Q: A phenylalanine on a helix, with an arginine one turn away, marks this site on the target, a repressor protein or one domain of it.

The target reads: MGKNLPIGERLSDERKRLGYNQSDFSALAGITRKTLFGYESGERAPDALALAAWAKSGLDVLYVVTGQRQGVPAPAPAQEQEAPLAPDERILLDNYRHSPPDAQAALKATSDAFAQRSKKKTG

The starting minibinder reads: QSAAERLVESVTIYVKLAETEEEVEVAFNASINVLLKILAAGGSYYGSTSASELKLMIKMLRRQRKKELKKLKAKLAAQ

Co-folded model of the target and the binder:
Amino acid sequence: MGKNLPIGERLSDERKRLGYNQSDFSALAGITRKTLFGYESGERAPDALALAAWAKSGLDVLYVVTGQRQGVPAPAPAQEQEAPLAPDERILLDNYRHSPPDAQAALKATSDAFAQRSKKKTG
Amino acid sequence: QSAAERLVESVTIYVKLAETEEEVEVAFNASINVLLKILAAGGSYYGSTSASELKLMIKMLRRQRKKELKKLKAKLAAQ
Repeated sequence: MGKNLPIGERLSDERKRLGYNQSDFSALAGITRKTLFGYESGERAPDALALAAWAKSGLDVLYVVTGQRQGVPAPAPAQEQEAPLAPDERILLDNYRHSPPDAQAALKATSDAFAQRSKKKTG
Repeated sequence: QSAAERLVESVTIYVKLAETEEEVEVAFNASINVLLKILAAGGSYYGSTSASELKLMIKMLRRQRKKELKKLKAKLAAQ
């Protein structure tokens, strides 16, 4: 259990980055504040169910467990959308998702042709 | 909203983005070809679109393609 201190410190860092106090953060995982204190002090390793629950709220589980920040920081929003969709983009995506395979192929072929123009024709 | 209607809506959006005759033709022809396949397969397999509606949609898309090619040609000539 002494080797859990780096995990506990990174868990506390992530809680503070996400803007939670210990009371609210423990409630998100369905644990007591005392249990969370034991995790953050390094007395106990966080249990996988608690980490999974916090991942839904934006905790970077990889960072907490391993200390690695290389690549994408994994707050919950990092895996959603990089930017909000414009209205026409949303319509196209919804139409693609709700279309049968032949129609999906047609929409994809059209998109591919348009995407190629910047690579084929340089002025 | 049927699959055919979703194709027509999507074509409208792609045509706004088209800058070349090839892009206009790709946008319309990909969807026209799917509607022709559905029509040949006996109509509204992909929802409630009837054979009569499919024929009308194909005719409309062909007419619109001609209009958009003329519009693009006029735009390029005005440069």

How are its mutants judged?

A: Every structure, and every verdict of stronger, weaker or unchanged binding, is computed rather than measured. Residues numbered 88 and above are the target's; lower numbers are the binder's.

Q: What does E9->I + A18->P + E23->R do?

A: E9 lies against I91 and hydrogen-bonds to N95, A18 touches F114, and E23 meets F114 and salt-bridges R117. The mutant ranks far lower, with no reliable pose. Losing both polar bonds may contribute.

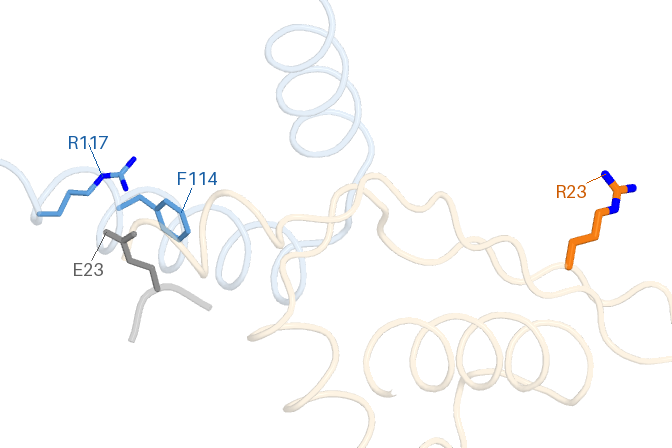
E23->R near F114 and R117, overlaid on the earlier pose, with old side chains gray, new ones orange and target residues blue. Here and below, any dashes link polar atoms that lie close in one sampled model; some don't hold up in repeat predictions, and the text doesn't count them.

Q: And I13->E + E23->Y + V26->I?

A: I13 rests on D88, I91 and L92, E23 pairs with R117, and V26 touches T110 and A113. Predicted binding is much weaker, and the placement is uncertain. A carboxylate among hydrophobic residues and beside D88 is a plausible cause.

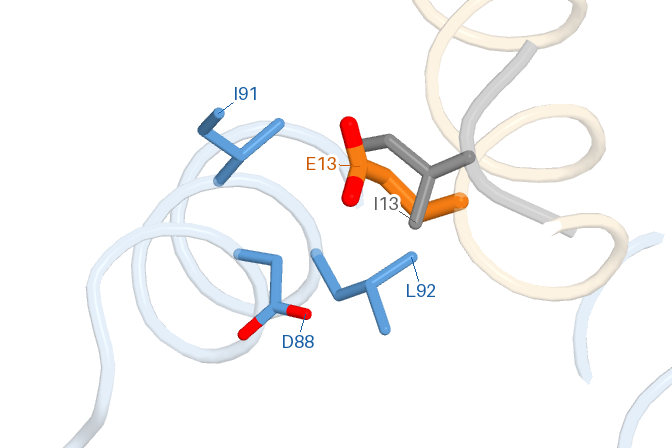
I13->E with D88, I91 and L92.

Q: What about E9->D + A30->E + V34->A?

A: E9 bonds to N95, while on the second helix A30 touches A106, and V34 meets D102 and A103. This ranks lower. E30 reaches A106 and A109, but D9 and A34 only graze the target, probably being too short.

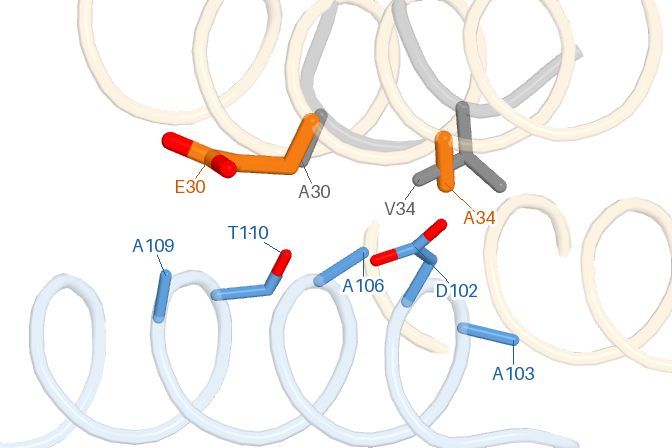
A30->E and V34->A with D102, A103, A106 and A109.

Q: How does E23->D + V26->K + L36->E fare?

A: E23 holds its salt bridge, V26 meets T110 and A113, and L36 has no lasting contact. The mutant ranks higher and becomes the current lead. D23 hardly reaches R117, K26 lies against it despite their like charges, and E36 stays free. Elsewhere L7, S10 and Y14 gain contacts, while E19 loses R117. A shifted fit may explain the gain.

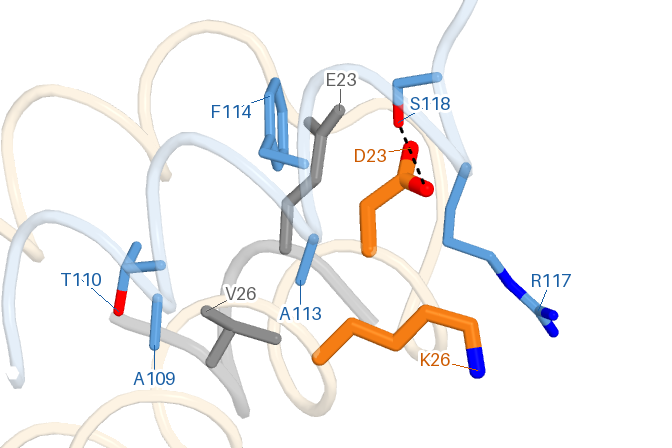
E23->D and V26->K with A113, F114 and R117.

Q: What comes of E22->Q + S48->V + M57->W?

A: In the current lead, E22 salt-bridges R117, S48 touches P101, and M57 brushes P100 and A103. The ranking is about level, so the lead stays. Q22 loses the bridge, V48 keeps P101, and W57 covers P100, D102 and A103, perhaps an even trade.

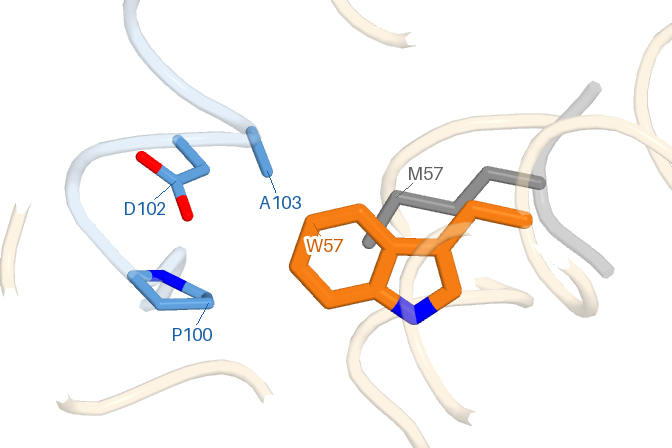
M57->W with P100, D102 and A103.

Q: And R6->K + E19->D + K26->P?

A: R6 contacts N95 and H98, E19 is now free, and K26 leans on R117. A weaker binder is expected. K6 keeps N95 but loses H98, and neither D19 nor P26 holds the target. Proline may also strain the second helix.

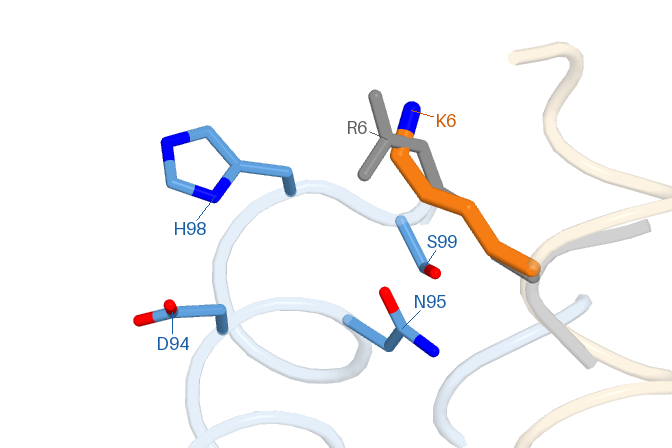
R6->K with N95 and H98.

Q: What happens with K26->W + A30->Y + S44->K?

A: K26 touches R117, A30 touches A109, and S44, in a loop, hydrogen-bonds to D102. It ranks far lower. W26 stays on R117, Y30 spreads over A109, T110 and A113, and K44 loses D102. Two large rings may crowd the facing helices.

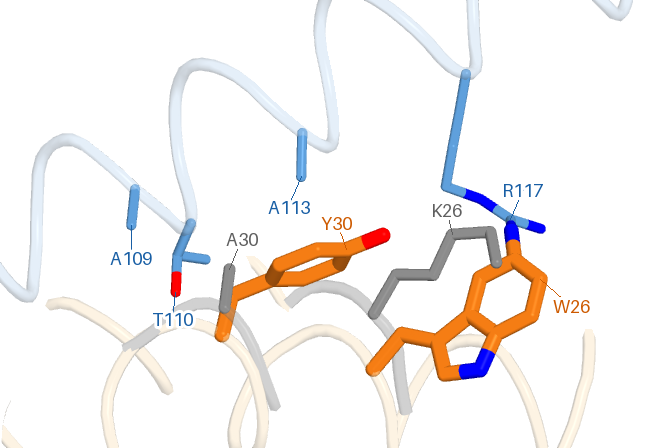
A30->Y and K26->W with A109, T110, A113 and R117.

Q: And K16->E + E19->W + K26->W?

A: K16 salt-bridges D88, E19 is free, and K26 meets R117. This is expected to bind much more weakly. W19 skims R117 and K121, and W26 touches A113 and R117. E16 probably repels D88, though W26 is also suspect, appearing in both of these poor mutants.

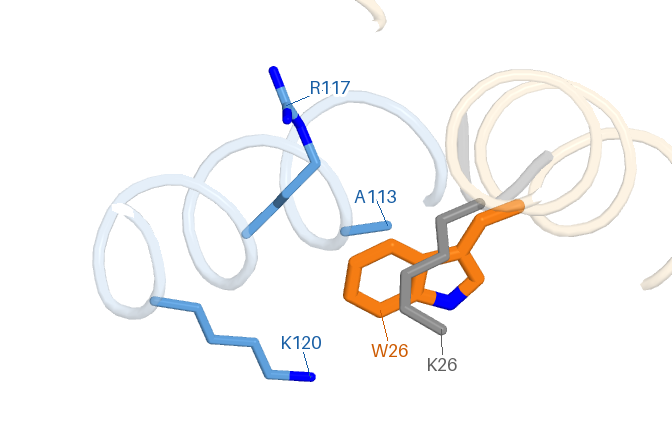
K26->W with A113 and R117.

Q: How about Y14->W + D23->W + S44->N?

A: Y14 sits among L92, L107, T110, S111 and F114, hydrogen-bonding to S111; D23 grazes F114 and R117; S44 bonds to D102. Predicted to be a stronger binder, this becomes the current lead. W14 keeps most of those neighbors without the hydrogen bond, and N44 only brushes D102. W23 covers A113, F114 and R117, plausibly helping because a broad ring suits both phenylalanine and arginine.

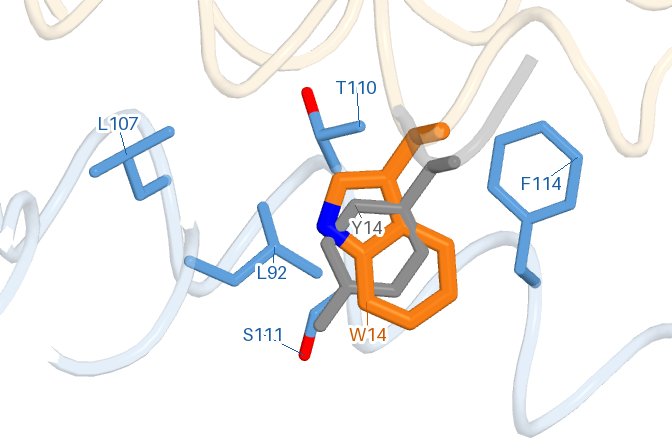
Y14->W with L92, L107, T110, S111 and F114.

Q: What does L17->I + I38->Q + Y46->D do?

A: L17 touches F114 and bonds through backbone to R117, I38 meets D102, and Y46 skims P101. The rank barely moves, and the lead stands. I17 and Q38 preserve their contacts, and D46 gives up only a marginal one, which likely explains the tie.

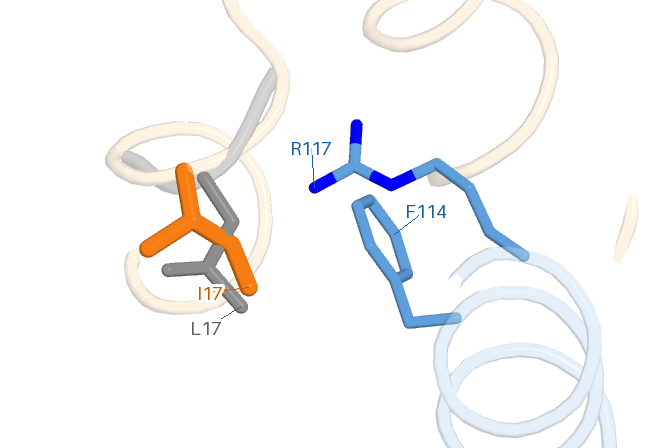
L17->I with F114 and R117.

Q: And R6->D + V11->P + S48->Q?

A: R6 hydrogen-bonds to N95 and H98, V11 grazes L107 and T110, and S48 grazes P100 and P101. The mutant falls far lower, without a dependable pose. Proline could disrupt the first helix, and aspartate lacks arginine's reach.

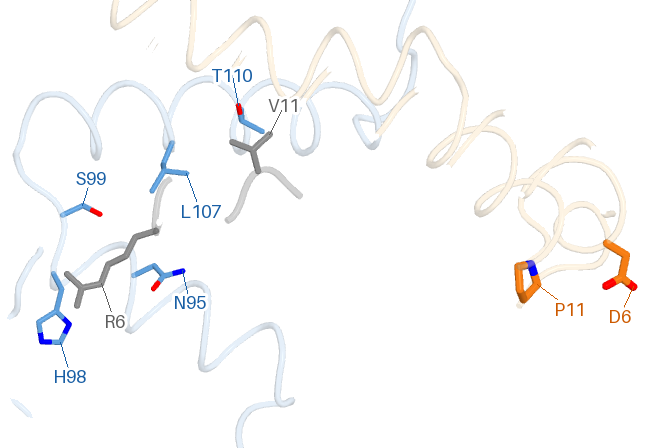
R6->D and V11->P near N95, H98, L107 and T110, overlaid on the earlier pose.

Q: What about T12->I + W14->L + T49->S?

A: T12 is free, W14 meets L92, T110, S111 and F114, and T49 touches D102. Expected binding is essentially unchanged, so the lead remains. I12 stays free, S49 hydrogen-bonds to D102, and L14 loses F114. A18 picks up F114, possibly compensating.

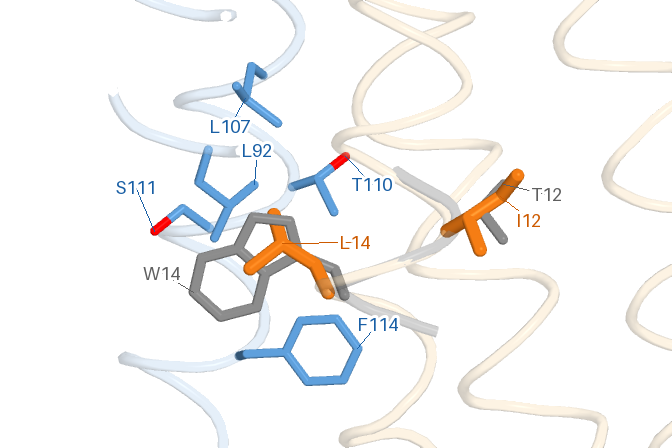
W14->L and T12->I with L92, T110, S111 and F114.

Q: How does E9->D + V11->T + M57->V fare?

A: E9 holds I91 and N95, V11 brushes L107 and T110, and M57 brushes P100 and A103. It ranks much lower. D9 again scarcely reaches N95, while T11 and V57 lose touch. The missing hydrogen bond may matter, and both branched replacements suit helices poorly.

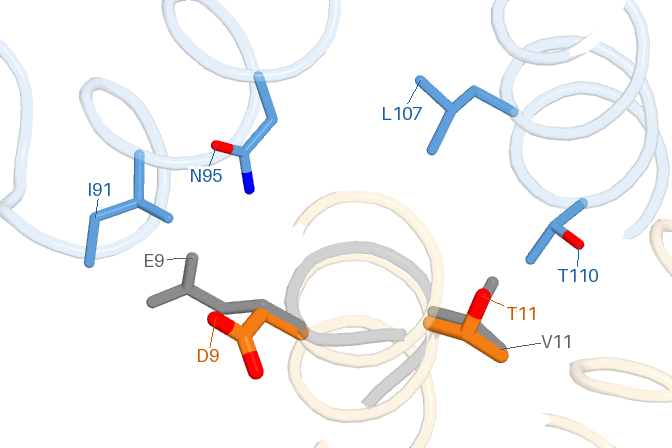
E9->D and V11->T with I91, N95, L107 and T110.

Q: And A30->L + L35->N + M57->R?

A: A30 meets A109 and T110, L35 meets A106, and M57 lightly touches P100 and A103. This ranks alongside the lead, which is kept. L30 retains its neighbors, N35 loosens from A106, and R57 salt-bridges D102, perhaps offsetting that loss.

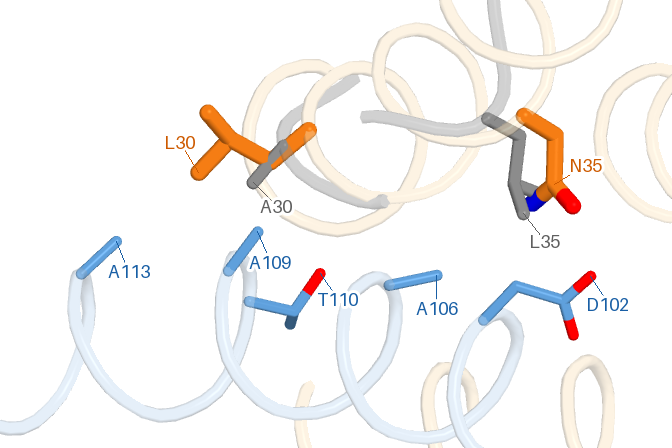
A30->L and L35->N with A106, A109 and T110.

Q: What comes of E9->A + L17->M + S48->E?

A: E9 holds I91 and N95, L17 holds F114 and R117, and S48 skims P100 and P101. Weaker binding is predicted. M17 keeps its contacts and E48 meets P101, but A9 hardly reaches N95, and R6 loses its bond there too. A looser hold on N95 is the likely cost.

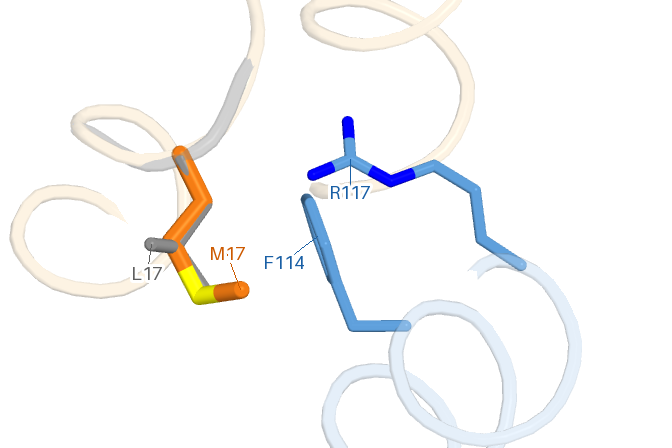
L17->M with F114 and R117.

Q: And W14->I + A30->S + N44->K?

A: W14 meets L92, T110, S111 and F114, A30 meets A109 and T110, and N44 grazes D102. The ranking holds steady, as does the lead. I14 and S30 keep the same partners and K44 loses little, suggesting that position 14 needs no aromatic ring.

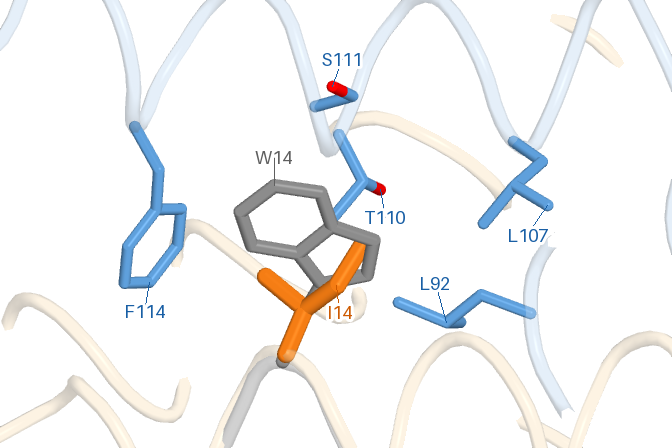
W14->I with L92, T110, S111 and F114.

Q: Which design is best overall?

A: The current lead, carrying Y14->W + E23->W + V26->K + L36->E + S44->N, ranks far higher than the start and has a confidently predicted interface.

Its sequence is: QSAAERLVESVTIWVKLAETEEWVEKAFNASINVLEKILAAGGNYYGSTSASELKLMIKMLRRQRKKELKKLKAKLAAQ

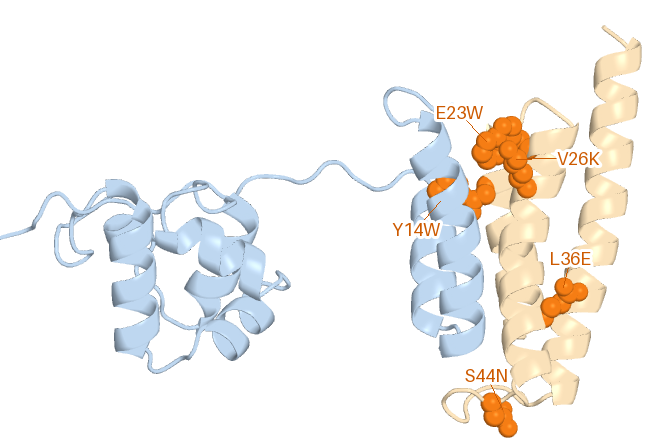
The final complex, target pale blue and binder pale orange, with side chains changed from the start as orange spheres.

Q: What does this target want from a binder?

A: Mutations always come in groups, so individual preferences are inferred. Along the first helix, the predictions favor long polar R6 and E9 around N95, hydrophobic I13 against I91 and L92, and positive K16 beside D88. Position 14 accepts tryptophan, leucine or isoleucine, and position 17 leucine or isoleucine against F114.

On the second helix, they favor W23 across F114 and R117, where a salt bridge appears dispensable, although tyrosine there appears in a poor mutant. K26 belongs to the best designs, position 30 tolerates alanine, serine or leucine, and V34 supplies contact with A105 and A106.

They disfavor replacing E9, putting acids near D88, introducing proline into helices, and placing bulky rings at 26 or 30.